This page covers an antibody Fv, a paired heavy and light variable domain, modelled against molybdopterin converting factor subunit 1 from Coprothermobacter. The target is a small sulfur-carrier protein with a ubiquitin-like fold, and it ends in a flexible tail with two glycines. Both the structures and the binding outcomes described here were computed from predicted interfaces; nothing has been measured in the lab.

Target, molybdopterin converting factor subunit 1: MRITVQINDYFNRYGVRSGEIELPAGATVADLLKSLGIPLSEIGFVVRNSTVLKETEQLRDGDVVLILPFVLGG

Starting design, heavy then light chain: VH: QVQLVQSEAEVKKPGSSVKVSCKASGGSSKNYFDSWVRQAPGQGLEWMGGILTPRDTTNYAQKFQGRVTITADKSTSTAYMELSSLRSEDTAVYYCARIQVIISEGRVTLQQYWGQGTLVTVSS VL: DIQMTQSPSSLSASVGDRVTITCRASQSIEKHLNWYQQKPGKAPKLLIYAASNRASGVPSRFSGSGSGTDFTLTISSLQPEDFATYYCQQYYSSERTFGQGTKVEIK

Residues are numbered sequentially along each chain. In the starting model, the heavy chain covered most of the site. Heavy F33, L52, T57 and N59 gathered around target F70, with L52 also reaching target G44 and F45. Heavy R55 formed a salt bridge with target E55 and hydrogen bonds to the backbone of target L40 and I43. The long heavy CDR3 ran across target F45, V47, S50, L68 and L72. The light chain held the target's tail, with Y91 against G73 and G74 and R96 against V71 and G74, while light Y92 sat on target R13. This design was the first baseline.

The first mutant carried light Y91L. Y91, in light CDR3, had packed against the two glycines at the end of the target's tail. The mutant scored below the baseline, which stayed as it was. The model did not place L91 reliably, so its contacts cannot be read. Leucine is greasy but has no aromatic ring, and losing that broad, flat surface against the glycines may have been the cost.

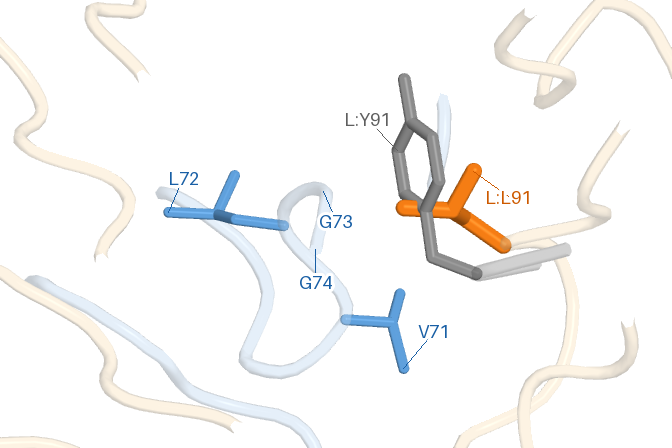
Light Y91L beside target V71, L72, G73 and G74, with the old side chain in gray, the new one in orange and the target's residues in blue. In every panel, a dashed line is a polar contact in that particular model; the text follows the consensus of the predictions, so the two can differ.

Next came light R96T, also in light CDR3. R96 had lain along target V71 and G74, and its side chain had hydrogen-bonded to the backbone of G74. The mutant was predicted to bind more weakly than the baseline, which was kept. T96 had no dependable placement in the model. Threonine is short and uncharged, so it probably could not replace the arginine's reach.

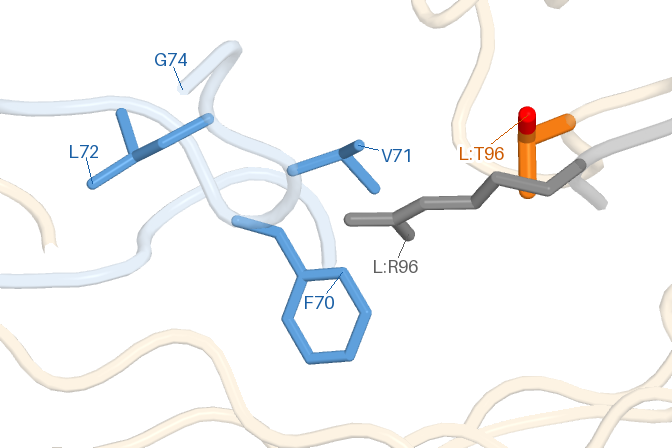
Light R96T near target F70, V71, L72 and G74.

A double mutant then changed two heavy CDR2 residues, L52W + R55Y. L52 had filled the space between target G44, F45 and F70, and R55 had made the salt bridge to target E55 and the backbone bonds to L40 and I43. The pair came out behind the baseline in the prediction and was not carried forward. Neither new side chain was positioned with confidence. Tryptophan may have been too large for the leucine's place, and tyrosine cannot form a salt bridge, but the two effects could not be separated here.

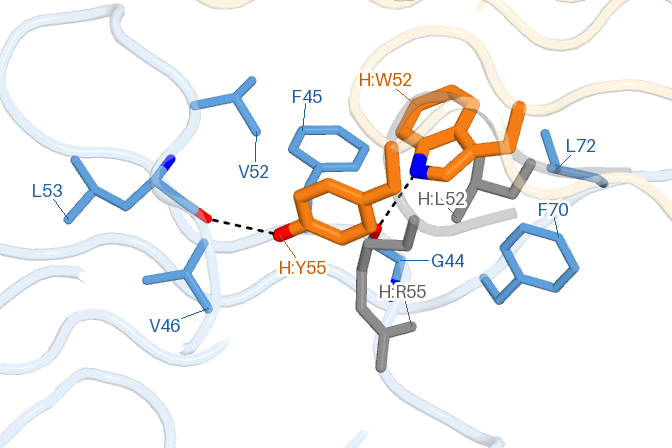
Heavy L52W and R55Y, with target G44, F45, V52, F70 and L72 among the residues drawn.

Light R96 was changed again, this time to leucine (R96L), removing the same contacts with target V71 and G74. This mutant also underperformed the baseline in silico, and the baseline did not change. L96 could not be placed reliably either. Leucine has more bulk than threonine but still no charge or hydrogen-bonding group, which suggests that greasy size alone did not make up for the arginine.

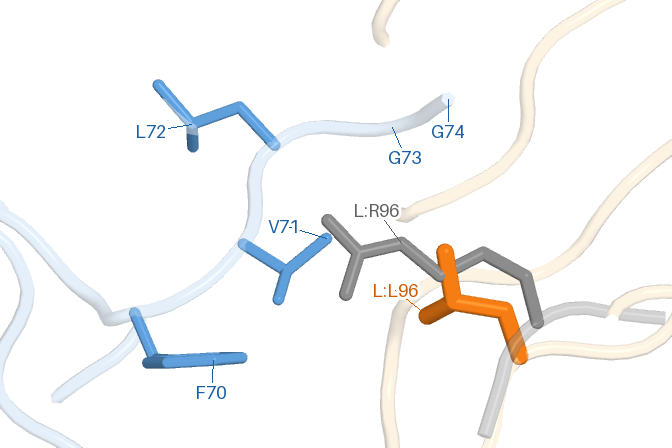
Light R96L near target F70, V71, L72, G73 and G74.

Heavy F33L changed a CDR1 residue whose ring had packed on target F70. The mutant scored level with the baseline, so the original F33 was retained. L33 still packed on F70, and heavy P54 gained a contact with target F45. One hydrophobic side chain had evidently stood in for another.

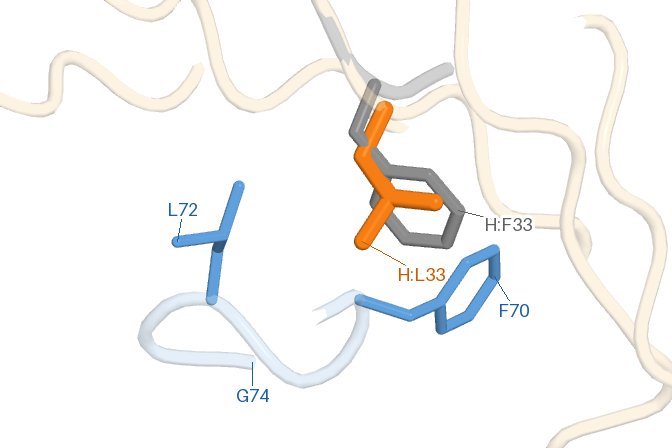
Heavy F33L facing target F70, L72 and G74.

The same residue was then changed to isoleucine, F33I, again replacing the ring that had sat on target F70. This mutant scored above the baseline and became the new one. I33 kept the contact with F70, and heavy P54 again touched target F45. Those are the same listed contacts that leucine gave, so they do not explain why isoleucine did better.

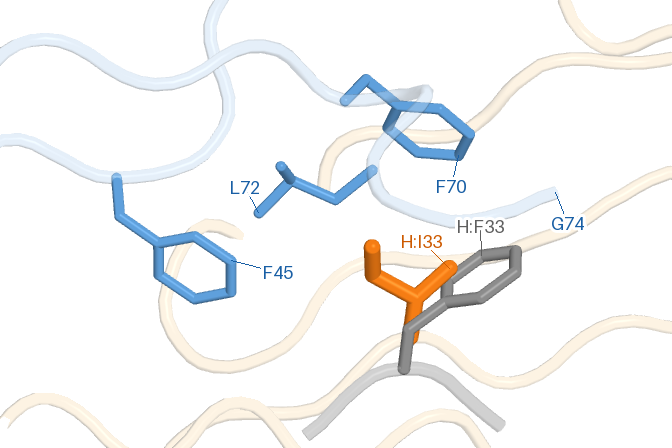
Heavy F33I facing target F45, F70, L72 and G74.

With I33 in place, heavy S104V was tried. S104, in heavy CDR3, had only grazed target S50. The mutant was predicted to bind about as tightly as the baseline, which was left alone. V104 made the same slight contact, and a side chain so near the edge of the interface probably had little to gain from becoming greasier.

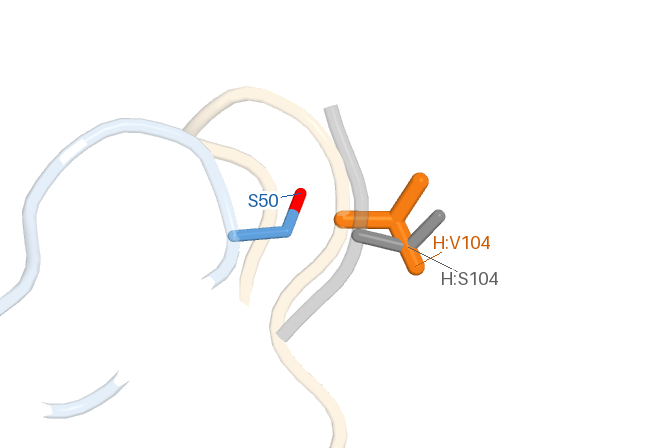
Heavy S104V close to target S50.

Heavy G50M put a long side chain where CDR2 had a glycine that came only lightly near target F70. The mutant fell below the baseline in the prediction, and G50 was kept. M50 did pack against F70, but heavy P54 lost its contact with target F45. The added bulk may have disturbed the way the loop sat.

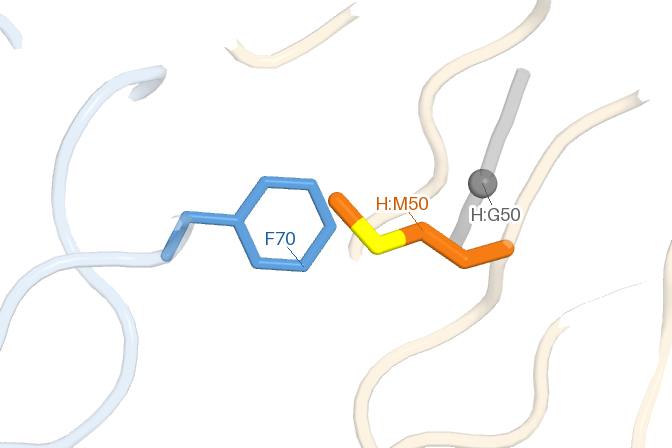
Heavy G50M against target F70.

Light H32F changed a CDR1 residue that had made no lasting contact with the target. The mutant scored far above the baseline and replaced it. F32 packed onto target Y10, a part of the surface this position had not used before. The gain came despite lost contacts from heavy P54 to target F45 and from heavy I99 to G74. Contact between two aromatic side chains is the likeliest reason.

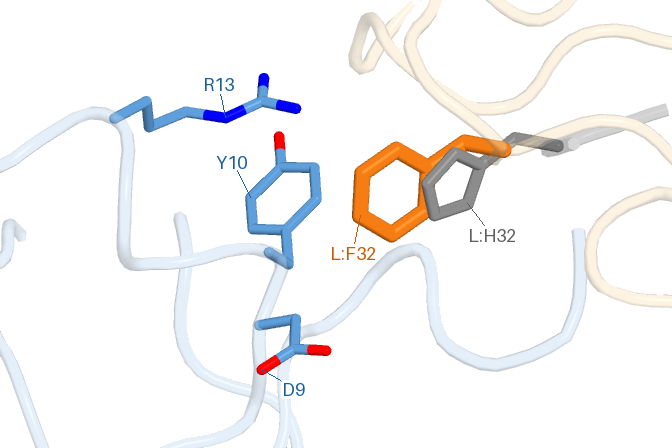
Light H32F beside target D9, Y10 and R13.

The next mutant joined two mutations in heavy CDR3, G106N + V108Y. G106 had made no lasting contact, while V108 had packed on target L66 and L68. Together they outperformed the baseline in silico, and both were carried forward. N106 hydrogen-bonded through its side chain to the backbone of target N49 and V64, and its own backbone paired with that of N49, as did the backbone of heavy E105. Y108 lay across target L68 and L72. Heavy P54 regained target F45. New polar bonds and a larger aromatic surface could both have helped, but the pair was not split, so neither can be credited alone.

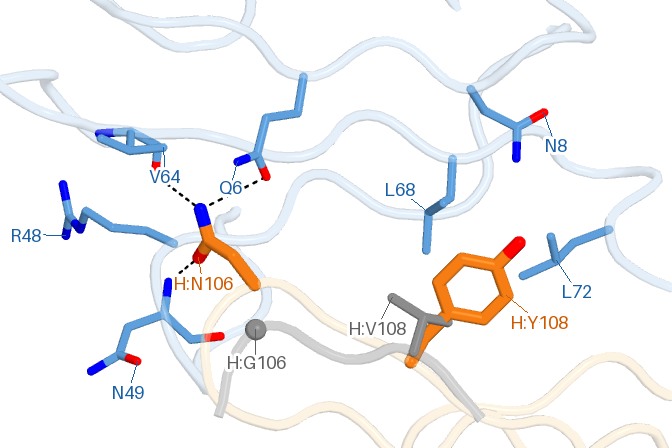
Heavy G106N and V108Y among target Q6, N8, N49, V64, L68 and L72.

Heavy L110S + light Y91H came next. Heavy L110 had packed on target L72, and light Y91 in this baseline had sat against V71 and G74. The double mutant was predicted to bind more weakly, and the baseline stood. S110 hydrogen-bonded to the backbone of G74 in place of the greasy contact, H91 touched only G73, and heavy R55 lost its packing on target E55. Both changes reduced hydrophobic surface near the tail, which fits the result without showing which one mattered.

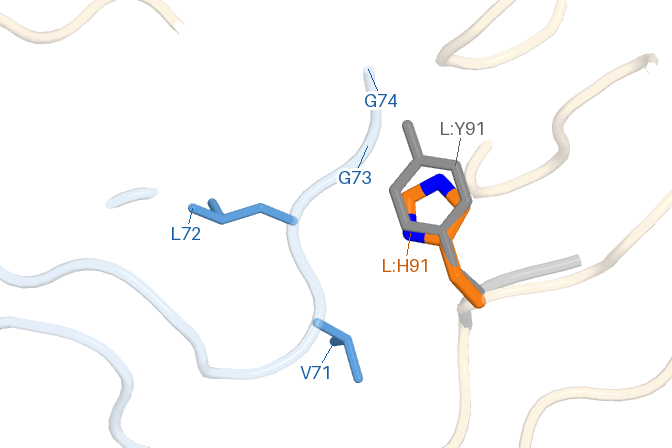
Light Y91H beside target V71, L72, G73 and G74.

Heavy Y32K + T57I paired a CDR1 residue that had lightly touched target F45 with a CDR2 residue that had packed on target F70. The result was on a par with the baseline, and neither mutation was kept. K32 still made only a light contact with F45, and I57 still packed on F70. Heavy I33 exchanged F45 for L72. With so little changed overall, a flat outcome is unsurprising.

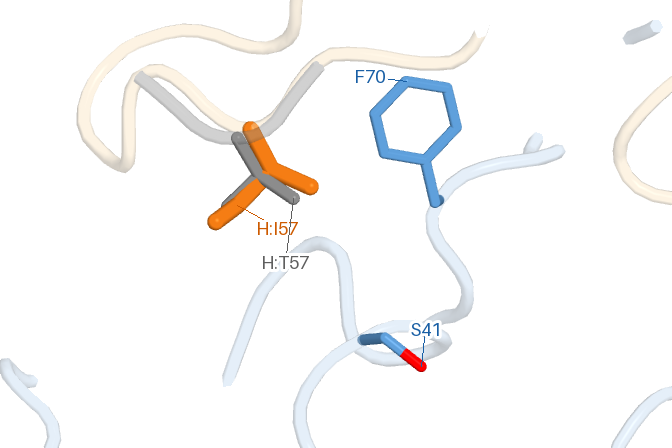
Heavy T57I with target S41 and F70.

Light E95D shortened an acidic CDR3 side chain that had no lasting contact with the target. The mutant scored about the same as the baseline, so E95 stayed. D95 made no target contact either. Some bonds shifted elsewhere, including the loss of the backbone pairing of heavy E105 and N106 with target N49, but keeping the charge at a position away from the target probably mattered little.

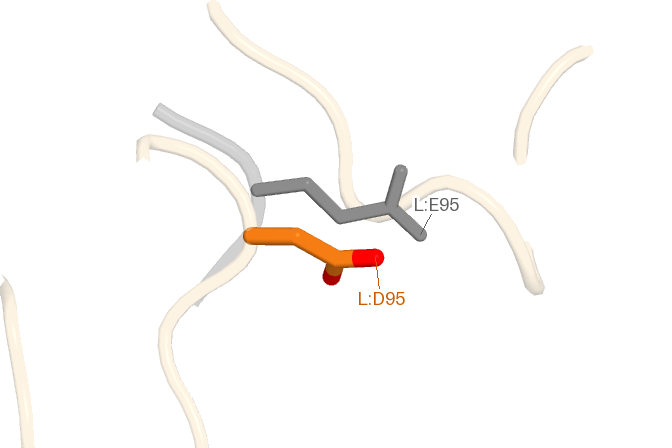
Light E95D, with no target residue close enough to be drawn.

Heavy L52F tested a ring at the CDR2 position that had packed between target G44, F45 and F70. The mutant scored far below the baseline, and L52 was retained. F52 touched the same three residues, so the loss did not come from missing contacts there. Instead, heavy I33 lost both F45 and F70, and heavy R55 lost its packing on target E55. The larger, stiffer ring may have crowded its neighbors.

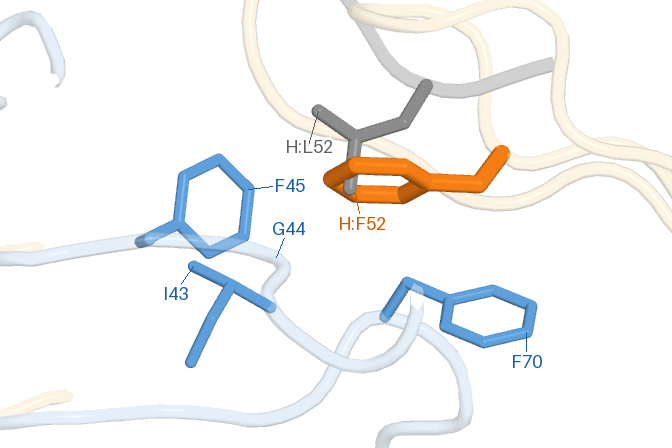
Heavy L52F between target I43, G44, F45 and F70.

Heavy S104K + L110Q changed two CDR3 residues: S104, which had skimmed target N49 and S50, and L110, which had packed on target L72. In the prediction, this mutant neither gained nor lost ground, and the baseline went on unchanged. K104 stayed at the margin, and Q110 made only light contact with L72 and G73. The long glutamine perhaps kept enough contact to offset its polarity, though the pairing leaves that uncertain.

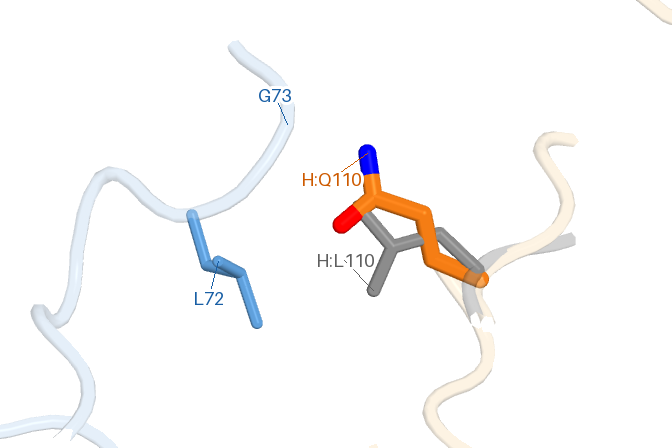
Heavy L110Q near target L72 and G73.

Heavy N59R lengthened a CDR2 side chain that had packed on target F70. The mutant was predicted to bind no better and no worse than the baseline, so N59 remained. R59 kept F70 and added packing and a backbone hydrogen bond at target S41. Against that, heavy I33 lost F70 and heavy R55 lost its bond to the backbone of L40, so the gains and losses may have cancelled out.

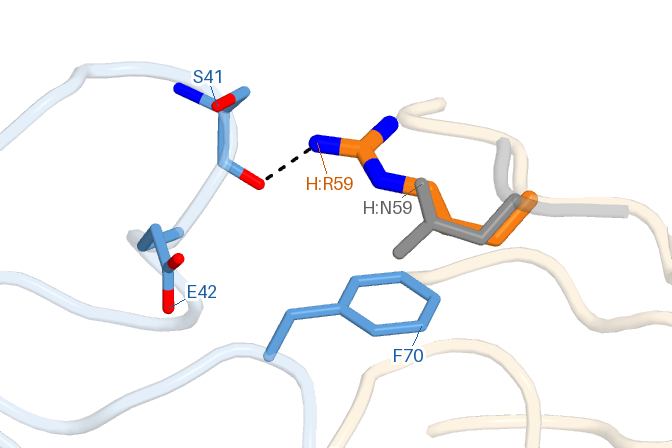
Heavy N59R with target S41, E42 and F70.

Heavy P54L + T57L placed two leucines in CDR2, where P54 had packed on target F45 and T57 on target F70. The double mutant came out ahead of the baseline in the prediction and took its place. L54 kept F45, while L57 held F70 and also reached S41. Heavy Y108 gained a hydrogen bond to target N8, although light Y92 lost a backbone hydrogen bond to Y10. More greasy surface facing the two phenylalanines is a plausible reason, but the two leucines were not tested apart.

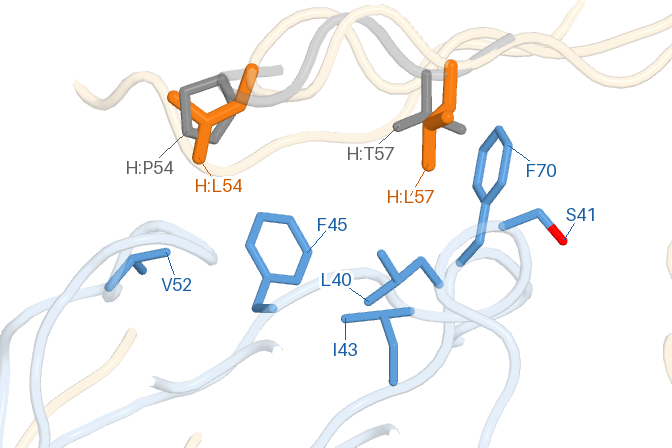
Heavy P54L and T57L with target S41, F45 and F70 among the residues drawn.

Light R96K went back to the arginine that had packed on target V71 and G74 and bonded to the backbone of G74. The mutant scored below the baseline, and R96 was kept. K96 still packed on V71 and G74, and its side chain bonded to the backbone of V71 and G73. The backbone pairing of heavy E105 and N106 with target N49 disappeared, however. Lysine keeps the charge but not arginine's broad, flat end group, which may be what this position needs.

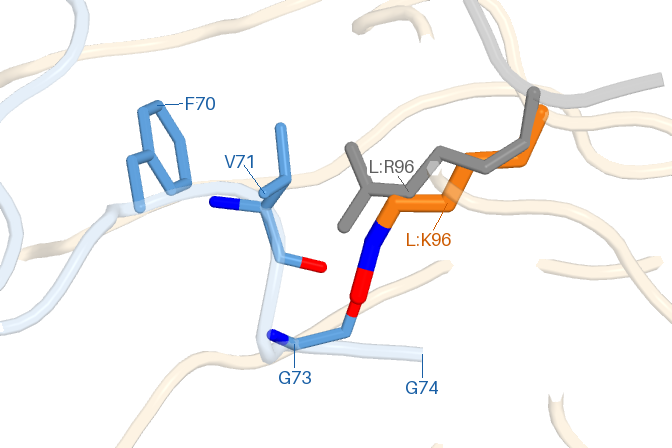
Light R96K near target F70, V71, G73 and G74.

The best design was therefore the heavy P54L + T57L mutant, which also carried heavy F33I, G106N and V108Y and light H32F. It scored far above the starting design, and its interface was modelled with confidence.

Final design, heavy then light chain: VH: QVQLVQSEAEVKKPGSSVKVSCKASGGSSKNYIDSWVRQAPGQGLEWMGGILTLRDLTNYAQKFQGRVTITADKSTSTAYMELSSLRSEDTAVYYCARIQVIISENRYTLQQYWGQGTLVTVSS VL: DIQMTQSPSSLSASVGDRVTITCRASQSIEKFLNWYQQKPGKAPKLLIYAASNRASGVPSRFSGSGSGTDFTLTISSLQPEDFATYYCQQYYSSERTFGQGTKVEIK

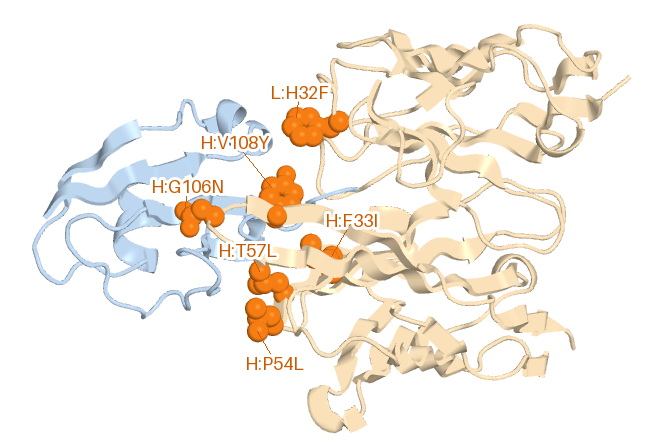
The whole final complex, with the target in pale blue, the binder in pale orange and the side chains that differ from the start as orange spheres.

For this target, the predictions favor a greasy heavy-chain surface around F45 and F70. Heavy 52 should stay leucine: phenylalanine was far worse, and tryptophan also failed, though alongside R55Y. Isoleucine suited heavy 33 best, heavy 50 should stay glycine, and leucines at heavy 54 and 57 helped as a pair. Heavy R55 is worth keeping for its salt bridge to target E55, although its only replacement was tested together with L52W.

The target's tail favors light R96 and light Y91. Threonine, leucine and lysine all fell short at 96, so neither charge nor bulk alone was enough. At 91, leucine did worse, as did histidine in a pair. An aromatic residue at light 32, facing target Y10, brought the largest gain of any single mutation. In heavy CDR3, asparagine at 106 and tyrosine at 108 were favored together, for polar bonds near target N49 and packing on L68 and L72.

Heavy 104 and light 95 offered little to gain, and arginine at heavy 59 brought no net benefit. Heavy 110 is less clear, since serine was part of a losing pair and glutamine part of a neutral one. The main things to avoid are extra bulk at heavy 50 or 52 and the loss of the arginine or tyrosine that holds the tail.